The binder, a nanobody, covered a surface where helices meet the edge of a β-sheet on a ribonuclease HI family protein from Chloroflexota. Charged side chains bordered a small nonpolar patch there.

Target sequence: MRDPAPKSESPDTAYEIIFDGGAIGNPGKGYGSFVIRNADGMVKRQRVEFGDWVTNNQAEYRTLIEALLWLQTFAGECARSVAITIYGDSVLVINQIEGNWKVRNSKLMPLFSEATALLAQFGEVRLKWQPRAASVRVLGH

Starting nanobody: QVQLQESGGGLVQPGGSLRLSCAASGTNFKIRKMGWYRQAPGKERELVASITVSGRPKYAESVEGRFTISRDNVKNTLYLQMNSLKPEDTAMYYCRDNHDDSWGQGTQVTVSS

Folding the sequences together gives this model.
């Protein structure tokens, strides 16, 4: 197995993630989208689909997880020096990850655990709630 | 709500050692960048050491080589091992996360002969 080539050093060690997820029917067809950007602009924009029988909360978690996985891979070994600020419009997901609310739902617990494990690989993490209109302005939906 | 409880301070002679602890609750400790701060009488608070979410430490120049910050994500506890203590290390010591804008009571460290 070959190590990837070292990335050039970059002054951009801070990223913003904006994410939104939902389901038609709740539960129903799950979807999401996210944007990752730094001081120089857009780094990544992606839409995702999660199939049937997904709740809004599950879609929110899975969208965030997809964004974190992408950034971890993109940053590589530099992930431990990255600071991220995450914006979302899910009061539940933000508060559960922040530790303000307990995760009692058995289907959300694995998603919470995965999101926490991914976040723990970065250098600094902040989560901020924002209204859905702010998410739509950036995500274009 | 975030609750941070410092302990482990005391009176010690120059050259001695102390280990400070900070127990955290009401927060997802694993995702917090944490720090130890100190305030001596008549002086402004200063950062002593910080540790990132991923465990990378940084130290103030005045304590580097003598102090070691660490974290235990299972026990949700932040530590500061202080060796080779000097009188100028005398201060109230506080722990913080990267979101907190208020201060607790802290733990007093007094280094005197």
């Amino acid at each position: 197995m070959r190590d990837p080539a070292p990335k050039s050093e970059s002054p951009d060690t801070a990223y913003e993630i904006i994410f939104d997820g939902g389901a038609i029917g709740n539960p129903g067809k799950g979807y999401g989208s996210f944007v990752i950007r730094n001081a120089d602009g857009m780094v990544k924009r992606q839409r995702v689909e999660f199939g049937d029988w997904v709740t809004n909360n599950q879609a929110e978690y899975r969208t965030l997880i997809e964004a974190l996985l992408w950034l971890q891979t993109f940053a590589g070994e530099c992930a431990r020096s990255v600071a991220i600020t995450i914006y979302g419009d899910s009061v539940l997901v933000i508060n559960q990850i922040e530790g303000n609310w307990k995760v009692r739902n058995s289907k959300l617990m694995p998603l919470f655990s995965e999101a926490t494990a991914l976040l723990a690989q970065f250098g600094e993490v902040r989560l901020k709630w924002q209204p859905r209109a702010a998410s739509v302005r950036v995500l274009g939906h | 709500q975030v609750q941070l409880q410092e302990s482990g301070g005391g009176l010690v002679q120059p050259g001695g050692s102390l280990r400070l602890s900070c127990a955290a609750s009401g927060t997802n400790f694993k995702i917090r960048k944490m720090g130890w701060y100190r305030q001596a009488p008549g002086k402004e608070r200063e950062l002593v050491a910080s540790i990132t979410v991923s465990g990378r430490p940084k130290y103030a120049e005045s304590v580097e080589g003598r102090f070691t910050i660490s974290r235990d994500n299972v026990k949700n506890t932040l530590y500061l091992q202080m060796n080779s203590l000097k009188p100028e290390d005398t201060a109230m010591y506080y722990c913080r996360d990267n979101h907190d804008d208020s201060w607790g009571q802290g733990t007093q460290v007094t280094v005197s002969s």

All structures and binding effects described here came from computational prediction, not from experiment. Numbering runs sequentially along each chain rather than by an antibody scheme. Every swap was made in the parent, meaning the best nanobody so far.

## Variant 1: p.Asn28Asp, p.Arg32Gly, p.Val53Ser

In CDR1, Asn28 hydrogen-bonded to target Ile97, Glu98 and Thr116, and Arg32 formed a salt bridge with Glu98. In CDR2, Val53 rested against target Ala120 and Gly123. Within the binder, these changes greatly decreased predicted affinity. No reliable pose emerged, perhaps because Glu98 lost a positive partner and gained a negative neighbour.

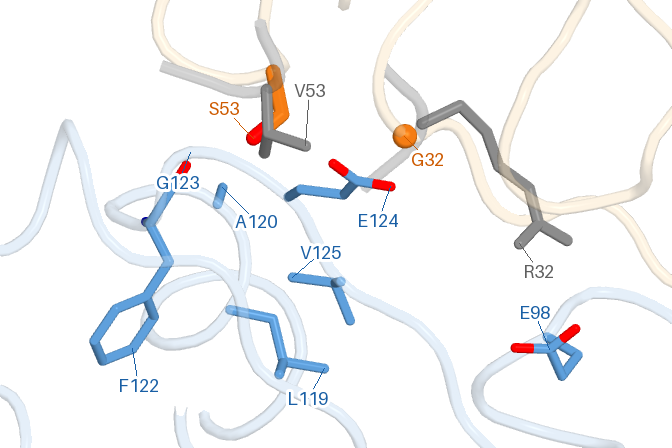
Swaps p.Val53Ser and p.Arg32Gly on the parent's pose, with old side chains gray, new ones orange and target residues, including Glu98 and Ala120, blue. Only one of the repeated predictions is pictured each time, with dashes for its possible hydrogen bonds; only those that persist from model to model count as bonds in the text.

## Variant 2: p.Ile31Tyr

Binder Ile31 nestled against target Ile97 and Leu119. The swap was likely a major setback for predicted binding. The nanobody could not be placed confidently, suggesting that a bulky, polar-tipped ring suited this nonpolar patch poorly.

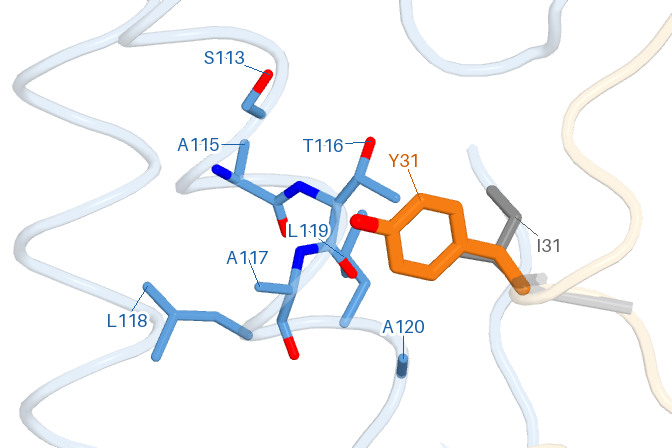
Swap p.Ile31Tyr on the parent's pose, near target Thr116 and Leu119.

## Variant 3: p.Arg32Tyr, p.Lys33Gly, p.Ser54Arg

Binder Arg32 and Lys33 paired with target Glu98 and Glu124, while binder Ser54 hydrogen-bonded to the target backbone at Arg80 and Phe122. With these swaps, the modelled complex seemed far more loosely bound. Its geometry was uncertain, plausibly because two salt bridges were removed together.

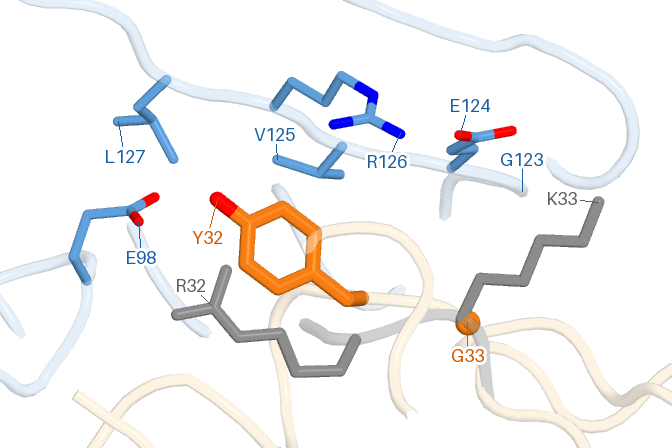
Swaps p.Arg32Tyr and p.Lys33Gly on the parent's pose, near target Glu98 and Glu124.

## Variant 4: p.Asn28Ile, p.Arg32Tyr, p.Arg56Lys

Binder Asn28 and Arg32 both held target Glu98, whereas binder Arg56 only grazed target Arg80 and Ser81. Recognition of the target was predicted to deteriorate sharply. No dependable pose remained, possibly because isoleucine lacks the hydrogen-bonding amide and tyrosine the charge.

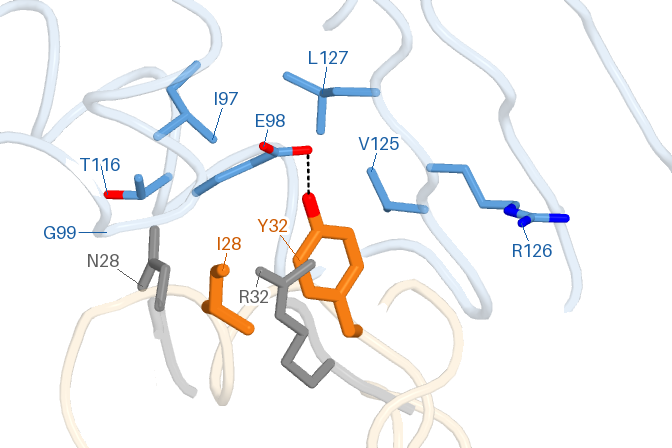
Swaps p.Asn28Ile and p.Arg32Tyr with target Ile97, Glu98 and Thr116.

## Variant 5: p.Gly26Asp

Binder Gly26 brushed target Gly99 and Asn100. There was reason to expect that the swap made binding weaker. The nanobody adopted a different pose, in which Asp26 had no consistent partner. Glycine's flexibility may have mattered, but the contacts did not explain the loss.

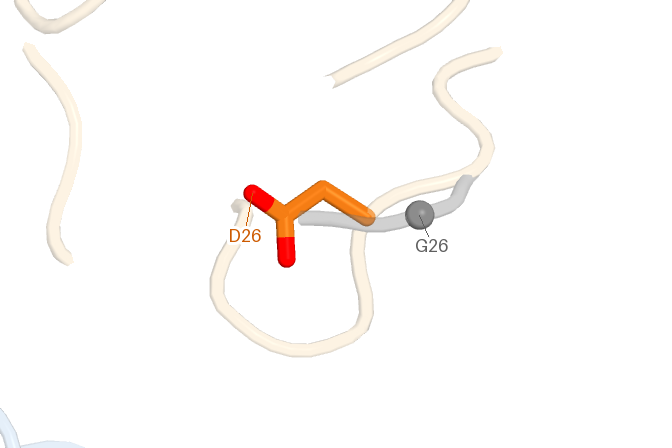
Swap p.Gly26Asp, with the parent laid onto the new pose and no target residue close enough to draw.

## Variant 6: p.Ser54Leu

Binder Ser54 lay against target Arg80 and hydrogen-bonded to its backbone. Computed affinity after the swap was much reduced. No trustworthy pose was found; leucine, larger and lacking a hydroxyl, probably fitted poorly so near the target's main chain.

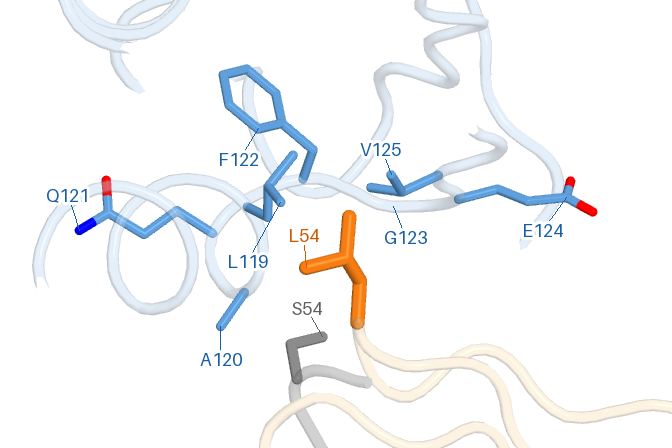
Swap p.Ser54Leu with target Ala120, Gln121 and Phe122.

## Variant 7: p.Ser54Asp

The same serine, beside target Arg80 and Phe122, became an acid. This change greatly decreased the binder's predicted affinity. The pose was unresolved despite the nearby arginine, perhaps because aspartate is bigger than serine and cannot donate a side-chain hydrogen bond.

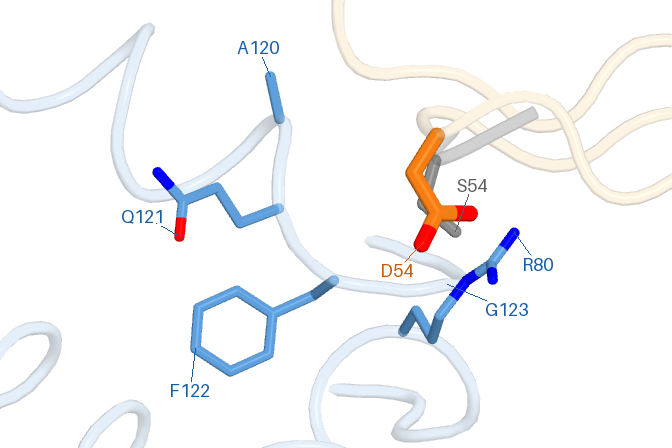
Swap p.Ser54Asp on the parent's pose, near target Arg80 and Phe122.

## Variant 8: p.Arg32Ile, p.Ser54Gly, p.His99Tyr

Binder Arg32 and Ser54 engaged target Glu98 and Arg80, and His99 in CDR3 hydrogen-bonded to target Arg126. The combination was predicted to be a severe setback. No clear placement emerged, and with all three loops altered, no single swap could be blamed.

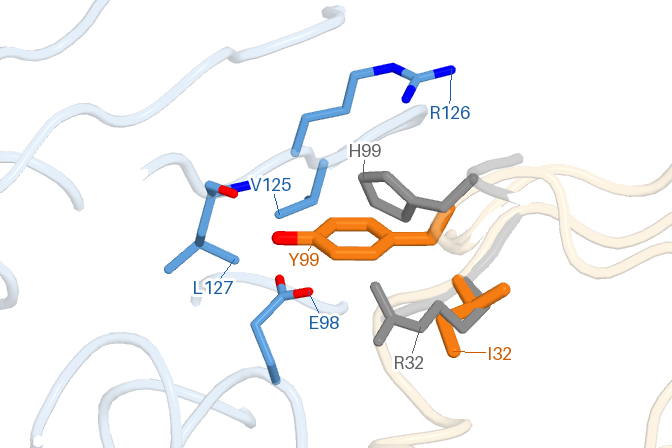
Swaps p.His99Tyr and p.Arg32Ile on the parent's pose, near target Arg126 and Glu98.

## Variant 9: p.Gly26Asn, p.Asn98Asp, p.His99Glu

Binder Gly26 sat at the rim, while binder Asn98 and His99 bonded along the target strand from Glu124 to Arg126. With these swaps, the computed complex seemed much looser. Its arrangement was uncertain, and the two new acids may have repelled target Glu124.

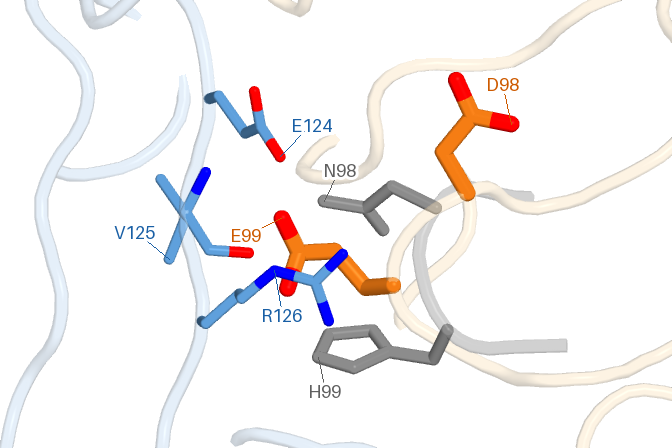
Swaps p.His99Glu and p.Asn98Asp on the parent's pose, near target Glu124 and Arg126.

## Variant 10: p.Arg32Trp, p.Arg56Tyr, p.Asn98Ile

Binder Arg32 paired with target Glu98, Arg56 skimmed target Arg80, and Asn98 hydrogen-bonded to the target strand. Recognition was expected to deteriorate greatly. No convincing pose appeared, possibly because bulky, largely nonpolar groups replaced polar partners.

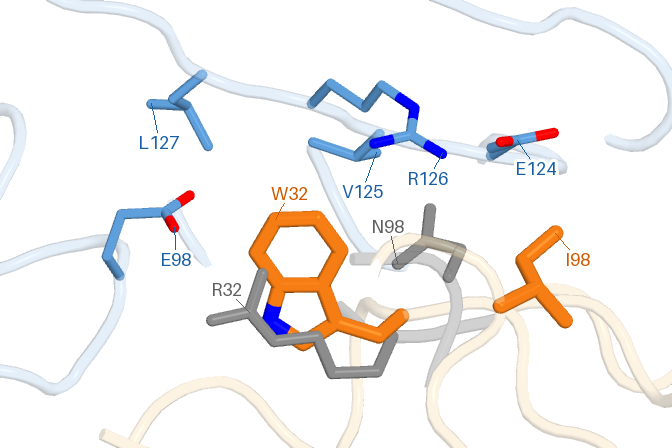
Swaps p.Arg32Trp and p.Asn98Ile on the parent's pose, near target Glu98 and Glu124.

## Variant 11: p.Val53Pro

Binder Val53 touched target Ala120 and Gly123, sharing a backbone hydrogen bond with the latter. There was reason to expect stronger binding, and this variant became the parent. Proline kept both packing contacts but, having no backbone NH, lost the hydrogen bond. Binder Ile31 gained contact with target Thr116, while binder Ser54 released target Arg80 and Phe122. The ring may have stiffened CDR2 in a suitable shape, outweighing those losses.

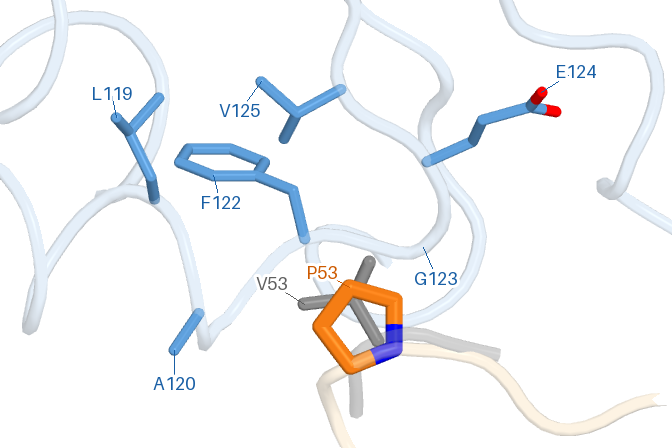
Swap p.Val53Pro with target Ala120 and Gly123.

## Variant 12: p.Ser54Trp

Binder Ser54 now shared a backbone hydrogen bond with target Ala120. Predicted affinity after the swap was sharply reduced. No reliable pose survived, consistent with a site too tight for anything much larger than serine.

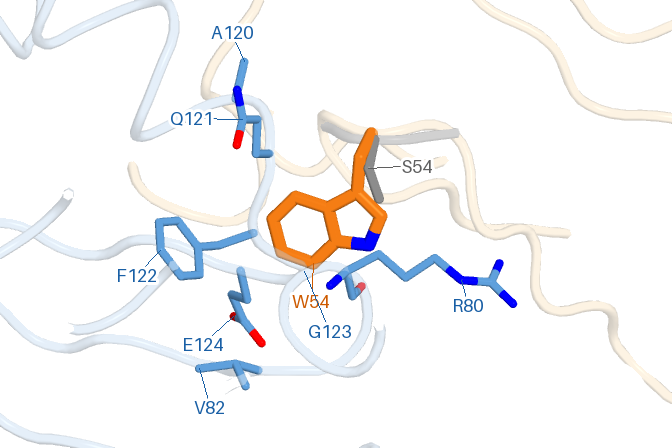
Swap p.Ser54Trp on the parent's pose, near target Arg80 and Ala120.

## Variant 13: p.Thr52Ser, p.Pro57Thr, p.His99Asn

Binder Thr52 touched target Gly123, Pro57 had no lasting contact, and His99 now merely leaned on target Arg126. These changes increased the binder's predicted affinity, and all three joined Pro53 in the new parent. Ser52 still touched Gly123, and Thr57 remained unengaged. Asn99 hydrogen-bonded to target Arg126 and the Val125 backbone, and binder Ser54 recovered its bonds to target Arg80 and Phe122. The added hydrogen bonds probably helped, although no swap was tested alone.

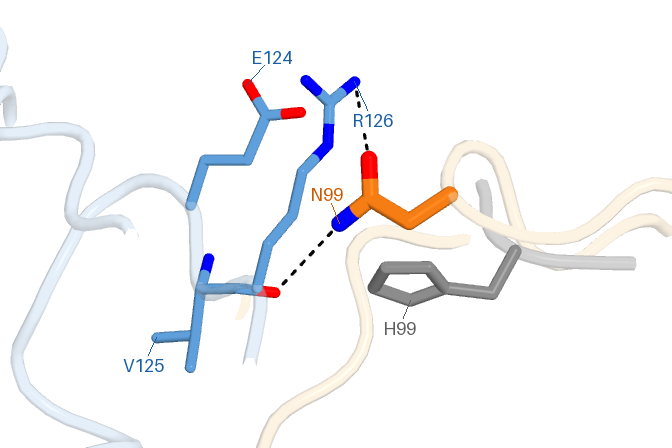
Swap p.His99Asn near target Val125 and Arg126, with the parent laid onto the new pose.

## Variant 14: p.Ile31Phe, p.Ser52Ile, p.Arg56Ser

Binder Ile31 met target Thr116 and Leu119, Ser52 met target Gly123, and Arg56 now formed a salt bridge with target Asp12. The trio was likely a large setback for modelled binding. Placement became uncertain, perhaps through crowding at the first two sites or loss of the salt bridge.

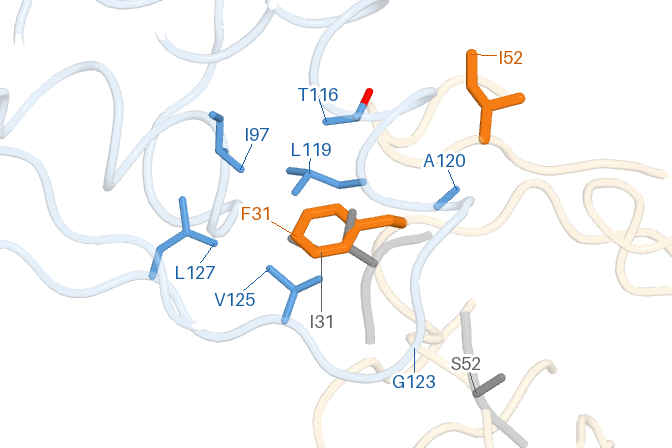
Swaps p.Ile31Phe and p.Ser52Ile with target Thr116, Leu119 and Gly123.

## Variant 15: p.Ser52Thr, p.Pro53Val, p.Asn99Gln

Binder Ser52 and Pro53 covered target Gly123, while binder Asn99 held target Val125 and Arg126. With these swaps, the predicted complex seemed far more loosely bound. The pose shifted: Thr52 and Val53 moved onto target Glu98, which lost its salt bridge to binder Arg32, and Gln99 lay against target Phe112. Since the first two swaps restored starting residues, glutamine's extra length was a plausible, unproven contributor.

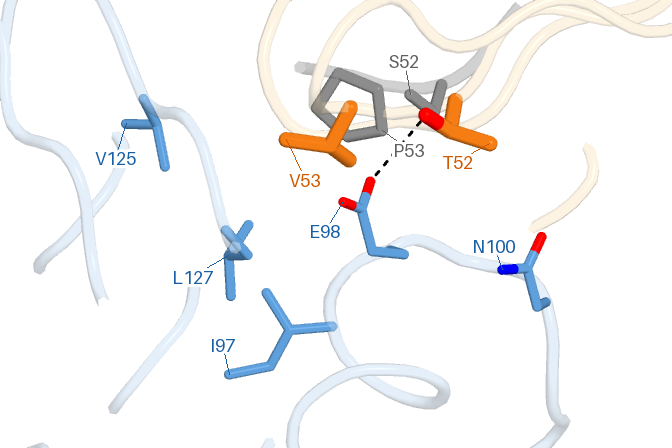
Swaps p.Pro53Val and p.Ser52Thr near target Glu98 and Val125, with the parent laid onto the new pose.

## Variant 16: p.Asn28Val

The side chain of binder Asn28 still bridged target Thr116 and the Ile97 backbone. Recognition was predicted to deteriorate severely. No credible pose remained, probably because valine's side chain could form neither hydrogen bond.

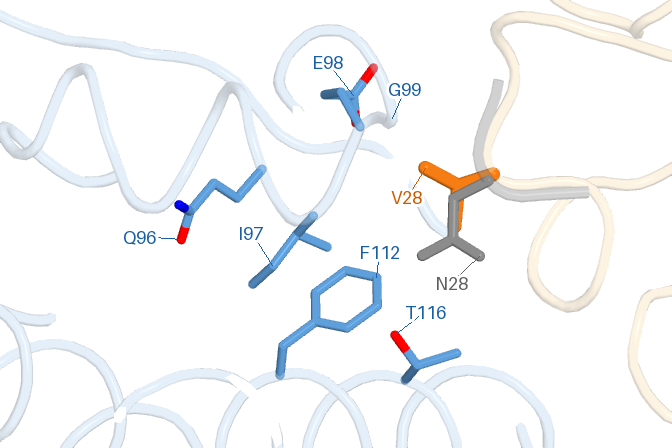
Swap p.Asn28Val on the parent's pose, near target Ile97, Glu98 and Thr116.

## Variant 17: p.Pro53Ile

Binder Pro53 rested on target Ala120 and Gly123. There was reason to expect weaker binding after the swap. Ile53 regained the backbone bond to Gly123 and also reached target Glu124 and Val125. However, binder Ile31 left target Thr116, Arg32 lost its salt bridge, Ser54 lost its bond to target Phe122, and Arg56 approached the like charge of target Arg80. Local gains apparently came at the expense of the wider interface.

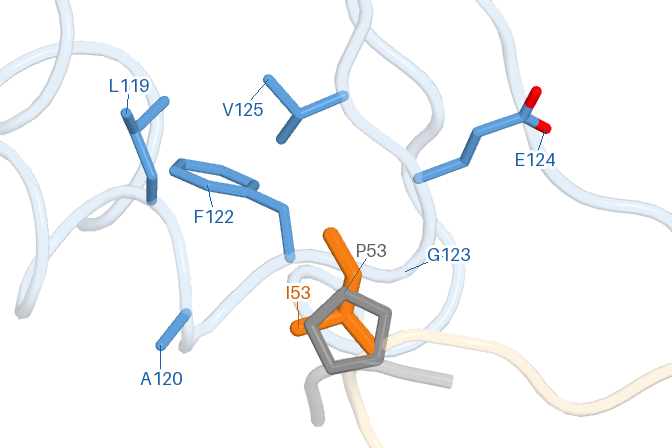
Swap p.Pro53Ile with target Ala120, Gly123, Glu124 and Val125.

## The resulting design

Variant 13 was the best overall, carrying p.Thr52Ser, p.Val53Pro, p.Pro57Thr and p.His99Asn. It was predicted to bind far better than the starting nanobody, with moderate confidence in its interface.

Final sequence: QVQLQESGGGLVQPGGSLRLSCAASGTNFKIRKMGWYRQAPGKERELVASISPSGRTKYAESVEGRFTISRDNVKNTLYLQMNSLKPEDTAMYYCRDNNDDSWGQGTQVTVSS

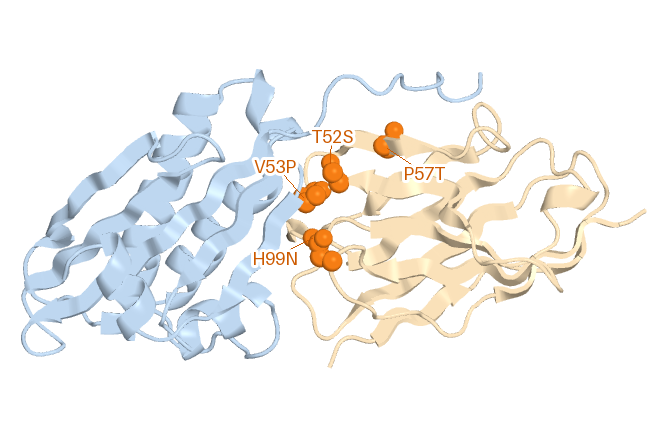
The whole final complex, with the target pale blue, the binder pale orange and side chains differing from the start as orange spheres.

In CDR1, the predictions favored an amide at position 28 for target Thr116 and the Ile97 backbone, and an aliphatic side chain at 31 against target Leu119. In CDR2, they favored proline at 53 over target Ala120 and Gly123, and a small hydroxyl side chain at 54. With support only from combined swaps, they also favored a small residue at 52, asparagine at 99 along the target strand, and positive charges at 32, 33 and 56 facing target Glu98, Glu124 and Asp12. They disfavored aspartate at binder position 26, nonpolar residues at 28, aromatic rings at 31, and larger or charged side chains at 54.